User: How does this minibinder sit on its target, an AcrR family transcriptional regulator from Parvularcula?

Target: MANEDKARDDKADNVVVLRELGRALRRQGPHVDVADLASETGLDETVIRVNFPKGRQDIIDAVIGDTCEEFDETVTNPMLSSASPREALQEAADGLSAYYEGGARTCLFRLFSVPDGTPHAPVIKDAAQRFLDALATVYARAGREESAARARAHRTFAELQGTLVLGQMTGDTTLFRAFTDQLPRTV

Starting binder: MSIEYLERLYEKVEKAAKEIKEELKKSGLEEYLPYYEREFQAAVEVLEARKEEAERREREENR

Here is the predicted structure of the unmutated complex.
Amino acid sequence: MANEDKARDDKADNVVVLRELGRALRRQGPHVDVADLASETGLDETVIRVNFPKGRQDIIDAVIGDTCEEFDETVTNPMLSSASPREALQEAADGLSAYYEGGARTCLFRLFSVPDGTPHAPVIKDAAQRFLDALATVYARAGREESAARARAHRTFAELQGTLVLGQMTGDTTLFRAFTDQLPRTV
Amino acid sequence: MSIEYLERLYEKVEKAAKEIKEELKKSGLEEYLPYYEREFQAAVEVLEARKEEAERREREENR
Repeated sequence: MANEDKARDDKADNVVVLRELGRALRRQGPHVDVADLASETGLDETVIRVNFPKGRQDIIDAVIGDTCEEFDETVTNPMLSSASPREALQEAADGLSAYYEGGARTCLFRLFSVPDGTPHAPVIKDAAQRFLDALATVYARAGREESAARARAHRTFAELQGTLVLGQMTGDTTLFRAFTDQLPRTV
Repeated sequence: MSIEYLERLYEKVEKAAKEIKEELKKSGLEEYLPYYEREFQAAVEVLEARKEEAERREREENR
């Protein structure tokens, strides 16, 4: 009984630690170190290092893995299971709005765009490619020729990134919301 | 959305870009400049596309 309550409390604490570290990474950017993360989150640096022995490397890997899974579950997978191209793009619009919190949440692709050769770059590229492939599939189902569908998918992805950056730089998420409102009409 | 609104956003982007670049240089982190410059360019491209669309719409309305 007491051991089970303690194990549950420890498990909840680990989830809270990862979520707080992820928020700090999004706020401070990819150059932040473990000491800065400890200061930002109020967590004991020793506790962080016990849970993440390689320090910044382990933290970034865990955060990236988690947020890429969240993106797949929230955005990409619902698109692929939709009955029509328009419904798929509506699912994408709803998922993007939820995942990015109306445009206020920092984009993981911007946050972790660091020099090639880092361990997390392939995970980000793979998640982005899965989304691009899903978009291209949807546009092709809507009747576009294959190369046109891929071009439209890249335009859609570029607009997503640009509107997220605008929201982060200016504090104004209006263009992100306009982008998600218009997305189903791009079939 | 109006051309004036888009121009105000561009000014905010330019200001934010300048502040970030200055902070990176001051902190000895210039290796990150290319990554932020790419993101600044992405934001500018969206604003330019929206402005061109708004200008085209105004020309069509004035015919």

Reply: Two binder helices lie against a mostly helical surface. On the first, Y5, L9, K12, V13 and A16 cover target M169, T170, D172 and L175. On the second, A43, V46 and L47 meet target L166, while E39 and R50 form salt bridges with target R110 and E159, respectively. All complexes here are modeled, so structures and binding outcomes are predictions, not measurements.

User: What does the first trial, L47->W, do?

Reply: L47 packs against target L166. Tryptophan is predicted to weaken binding, so leucine stays. The variant has no reliable placement, perhaps because the large ring cannot fit.

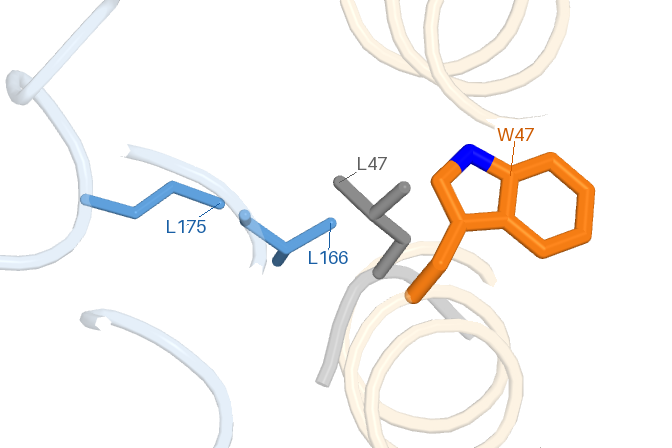
L47->W near target L166 and L175, with the old side chain gray, the new one orange and target residues blue. Throughout, dashed lines are the polar contacts of just the one model drawn; the discussion ignores those that don't recur across predictions.

User: And M1->S with Y35->E?

Reply: M1 rests on target L175, and Y35 on target S113. Predicted binding hardly changes, and neither mutation is kept. S1 makes no lasting contact and E35 only grazes S113, suggesting that the original contacts contribute little here.

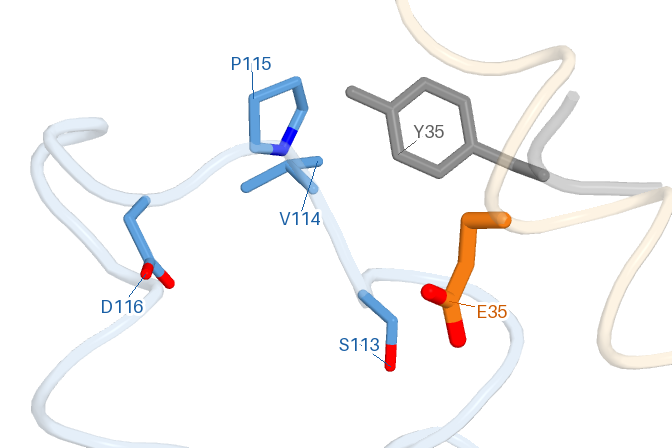
Y35->E beside target S113, V114, P115 and D116.

User: What about A42->S?

Reply: A42 just brushes target G162. Serine is predicted to strengthen binding and enters the working design. It lightly touches target G162 and V165, too little to explain the gain.

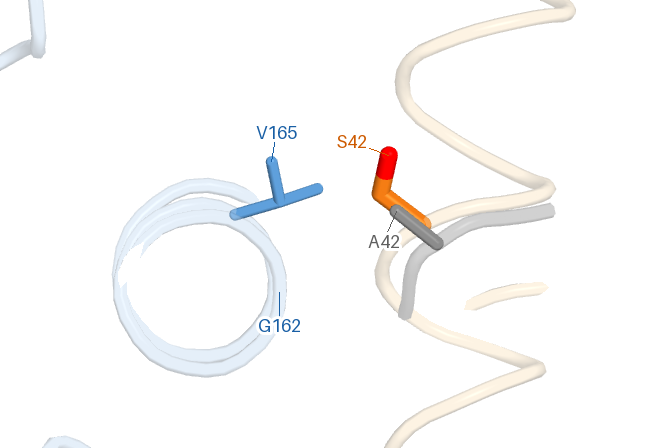
A42->S beside target G162 and V165.

User: How does R50->F fare?

Reply: R50 has its salt bridge to target E159 and a hydrogen bond to target Q182. The swap is predicted to strengthen binding and is kept. F50 packs on target L175 and A178, while binder L6 also reaches L175. Covering this nonpolar patch apparently outweighs the lost polar bonds.

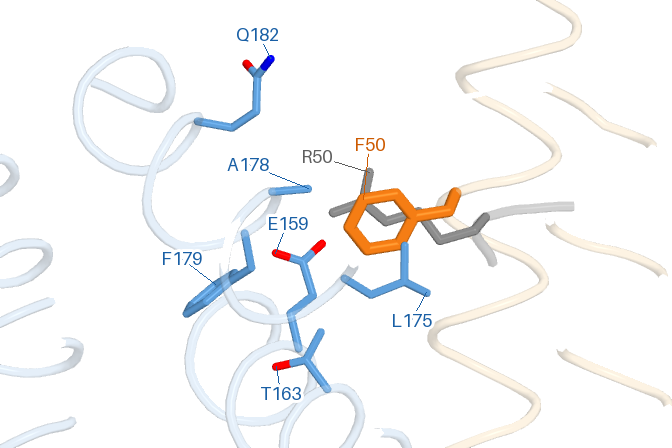
R50->F among target E159, L175, A178, F179 and Q182.

User: And F50->M?

Reply: F50 lies against target L175 and A178. Methionine is predicted to weaken binding greatly, so F50 remains. No dependable pose emerges; a flexible chain may be a poor substitute for a broad, rigid ring.

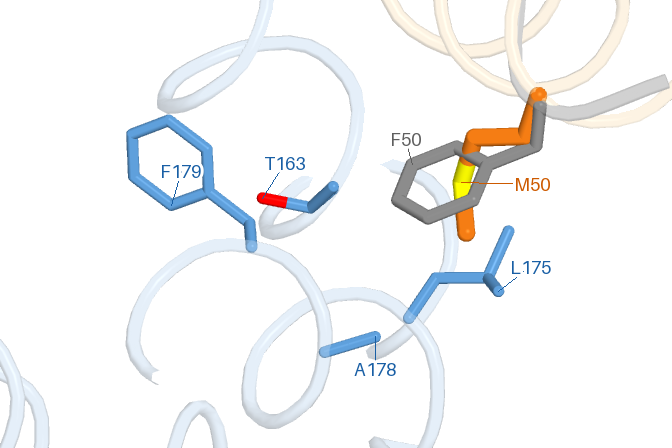
F50->M, overlaid on the earlier design's pose, near target T163, L175, A178 and F179.

User: What happens with M1->T?

Reply: M1 sits on target L175. Predicted binding weakens, and methionine stays. T1 scarcely reaches L175, though binder L29 and Y35 pick up target H31 and L111. Lost packing is an incomplete explanation, since serine also lost it in an earlier, neutral pair.

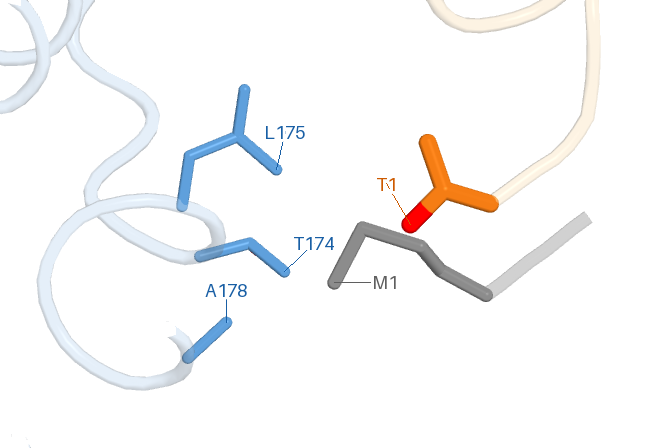
M1->T near target T174, L175 and A178.

User: How about F40->L?

Reply: F40 contacts target M169. Leucine leaves predicted binding about level and is not adopted. It still packs on M169, so an aromatic ring seems unnecessary here.

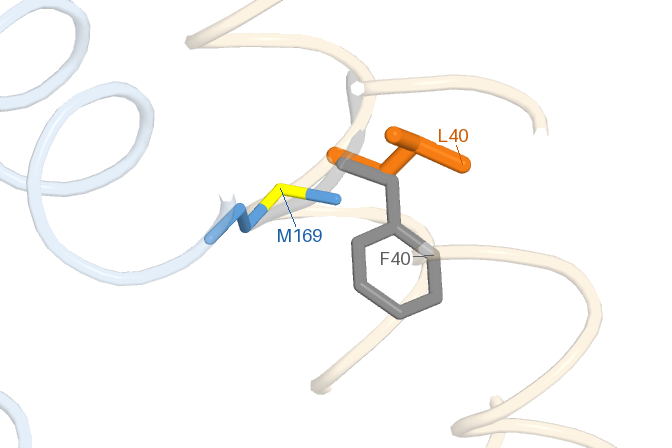
F40->L beside target M169.

User: What does F50->I do?

Reply: The F50 ring covers target L175 and A178. A large weakening of binding is predicted, and the working design stands. The model cannot place this variant with confidence. Taken with methionine, this suggests that hydrophobicity alone is insufficient and the ring's shape matters.

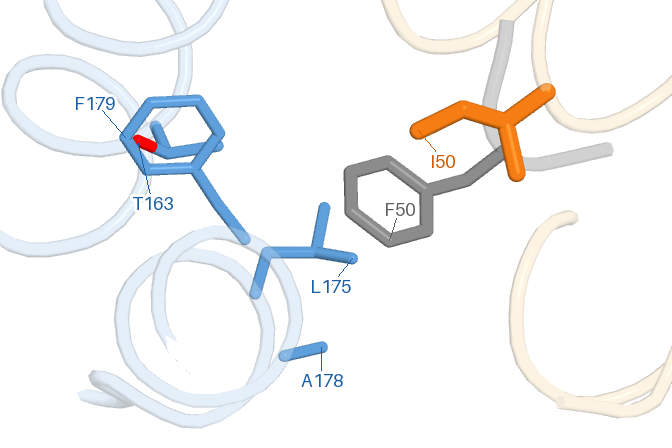
F50->I near target T163, L175, A178 and F179.

User: And E53->R?

Reply: E53 has no consistent target contact. Arginine is predicted to strengthen binding and is carried forward. It forms a salt bridge with target E159, probably supplying the positive partner that E159 lost when R50 was replaced.

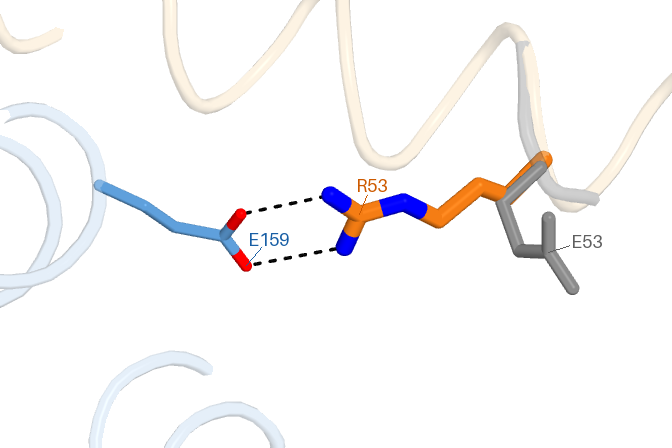
E53->R beside target E159.

User: What comes of A43->Q?

Reply: A43 nestles against target V165 and L166. Glutamine is predicted to weaken binding sharply and is discarded. The pose becomes uncertain, plausibly because a long polar side chain crowds a tight, nonpolar spot.

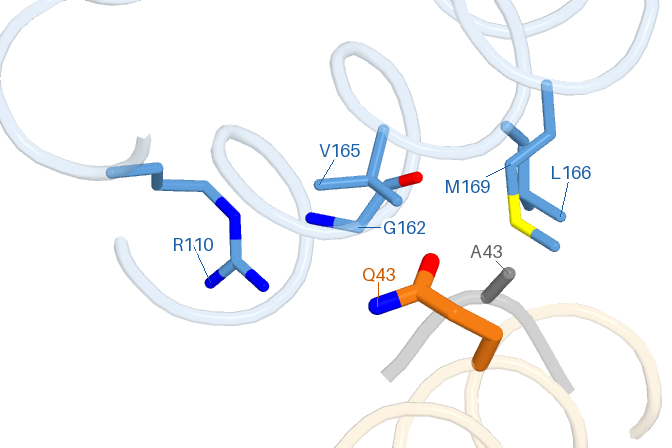
A43->Q among target R110, G162, V165, L166 and M169.

User: What about Y5->I together with V13->I?

Reply: Y5 hydrogen-bonds to target D172 and packs on target T174, while V13 touches target M169. The pair is predicted to weaken binding severely, and both are dropped. No trustworthy pose results. Isoleucine cannot make tyrosine's hydrogen bond, but either mutation could be responsible.

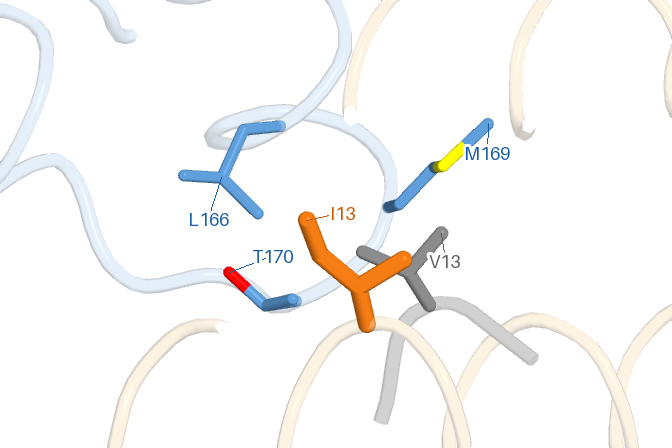
V13->I near target L166, M169 and T170.

User: And V13->L alone?

Reply: V13 packs only on target M169. Here the prediction is stronger binding, and leucine joins the working design. L13 spans target L166, M169 and T170, and binder Y5 and K12 gain hydrogen bonds to target T174 and the T170 backbone. The longer side chain likely fills this space better.

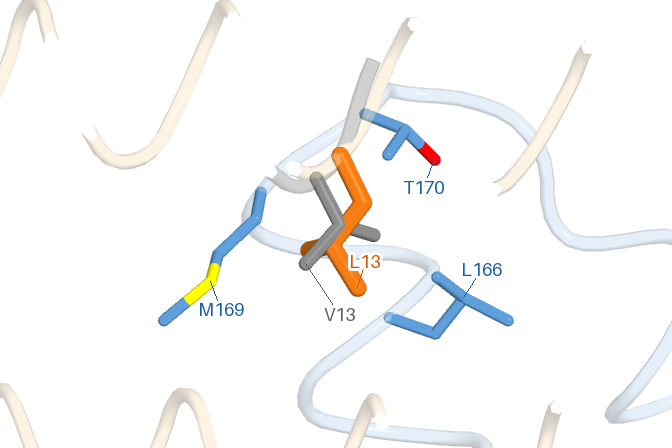
V13->L against target L166, M169 and T170.

User: How does A43->G fare?

Reply: A43 meets target V165 and L166. Predicted binding is essentially unchanged, so alanine stays. Glycine only skims target G162, V165 and L166, while binder V46 regains a contact with L166. Given the glutamine result, smallness seems to matter more than the methyl group.

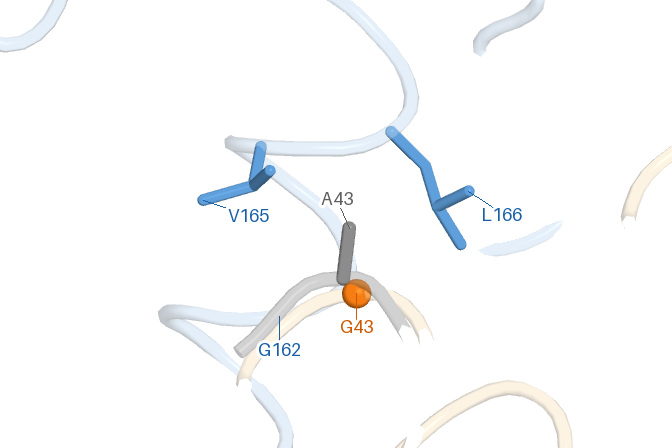
A43->G beside target G162, V165 and L166.

User: What about E39->L?

Reply: E39 forms a salt bridge with target R110 and touches target V165. Leucine is predicted to weaken binding and is set aside. It packs on both residues but cannot pair with the charge, which may be the cost in this design.

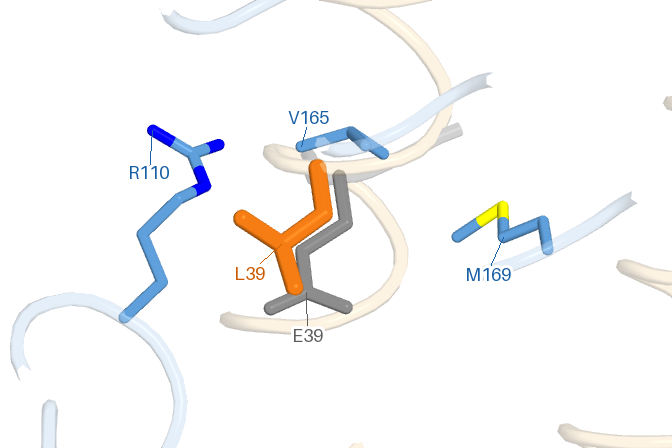
E39->L near target R110, V165 and M169.

User: And Y35->K with V46->A?

Reply: Y35 now lies on target V114 and P115, and V46 on target E159, G162 and T163. Together the mutations are predicted to strengthen binding, and both are kept. K35 retains V114, A46 retains G162, and binder F50 gains E159. A smaller residue at 46 may let the helix settle closer, but neither mutation can be credited alone.

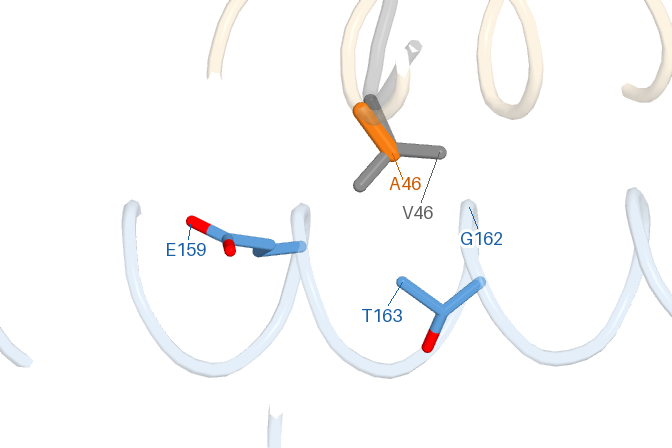
V46->A beside target E159, G162 and T163.

User: What does E39->L do in this working design?

Reply: E39 still pairs with target R110 and packs on it and V165. This time predicted binding holds about steady, and glutamate stays. L39 packs on target F109 and V165, and binder K35 hydrogen-bonds to the target S113 backbone. These contacts may offset the lost salt bridge, whose value seems to depend on its surroundings.

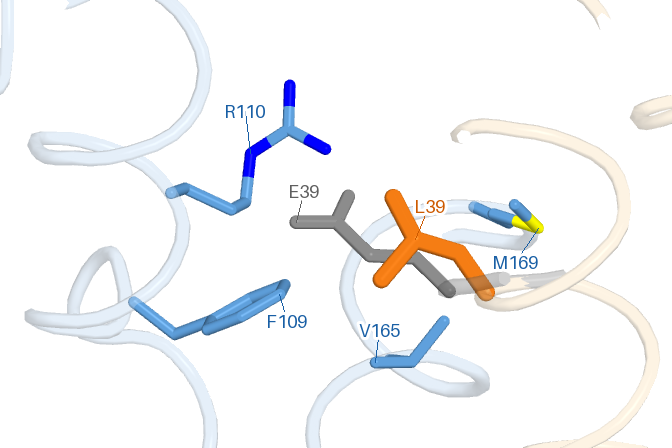
E39->L near target F109, R110, V165 and M169.

User: How about K12->R with A16->K?

Reply: K12 packs on target T170 and hydrogen-bonds to its backbone; A16 touches target M169. Little change in binding is predicted, and neither is adopted. R12 instead forms a salt bridge with target D172, while K16 still meets M169, so the pair may simply trade comparable contacts.

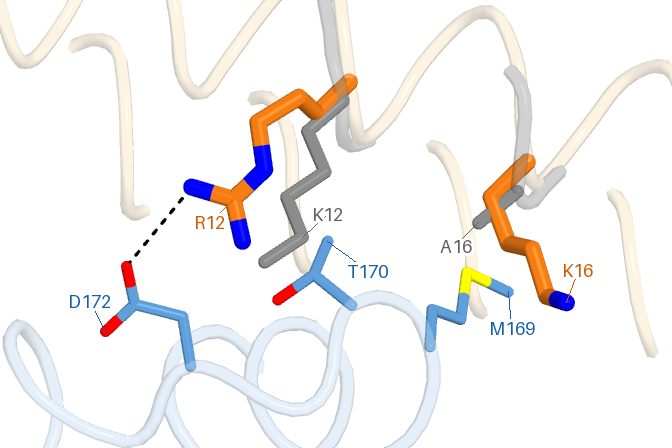
K12->R and A16->K near target M169, T170 and D172.

User: And Y5->H with L9->H?

Reply: Y5 hydrogen-bonds to target D172 and T174, and L9 packs among target L166, T170, D172 and L175. This pair is predicted to weaken binding greatly and is rejected. H5 merely grazes T174, and H9 keeps only L166 and D172. Lost hydrogen bonds and poorer nonpolar packing could both contribute.

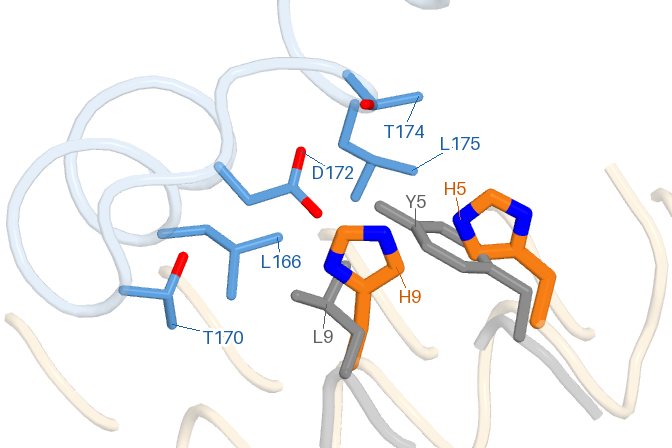
Y5->H and L9->H near target L166, T170, D172, T174 and L175.

User: Which design is best overall?

Reply: The working design carrying V13->L, Y35->K, A42->S, V46->A, R50->F and E53->R. It is predicted to bind far more strongly than the start, with a confidently modeled interface.

Final binder: MSIEYLERLYEKLEKAAKEIKEELKKSGLEEYLPKYEREFQSAVEALEAFKERAERREREENR

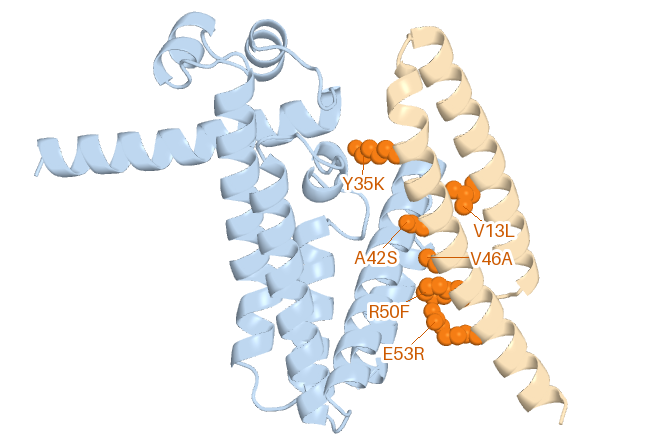
The final complex, with the target pale blue, the binder pale orange and side chains that differ from the start as orange spheres.

User: So what does this target want from a binder?

Reply: The predictions favor nonpolar packing over target L166, M169 and L175, bordered by polar bonds. Binder F50 carries much of it, its ring touching target E159, L175, A178, F179 and Q182. Leucines suit binder positions 13 and 47, and probably 9. Position 43 needs a small side chain, and the best design also has small ones at 42 and 46, facing target G162.

Around the edge, they favor binder R53 pairing with target E159, and support retaining E39 opposite target R110. Y5, bonded to target D172 and T174, looks worth keeping, though it is only ever changed alongside another residue. They argue against methionine or isoleucine at 50, glutamine at 43, tryptophan at 47, threonine at 1, and the paired histidines at 5 and 9 or isoleucines at 5 and 13.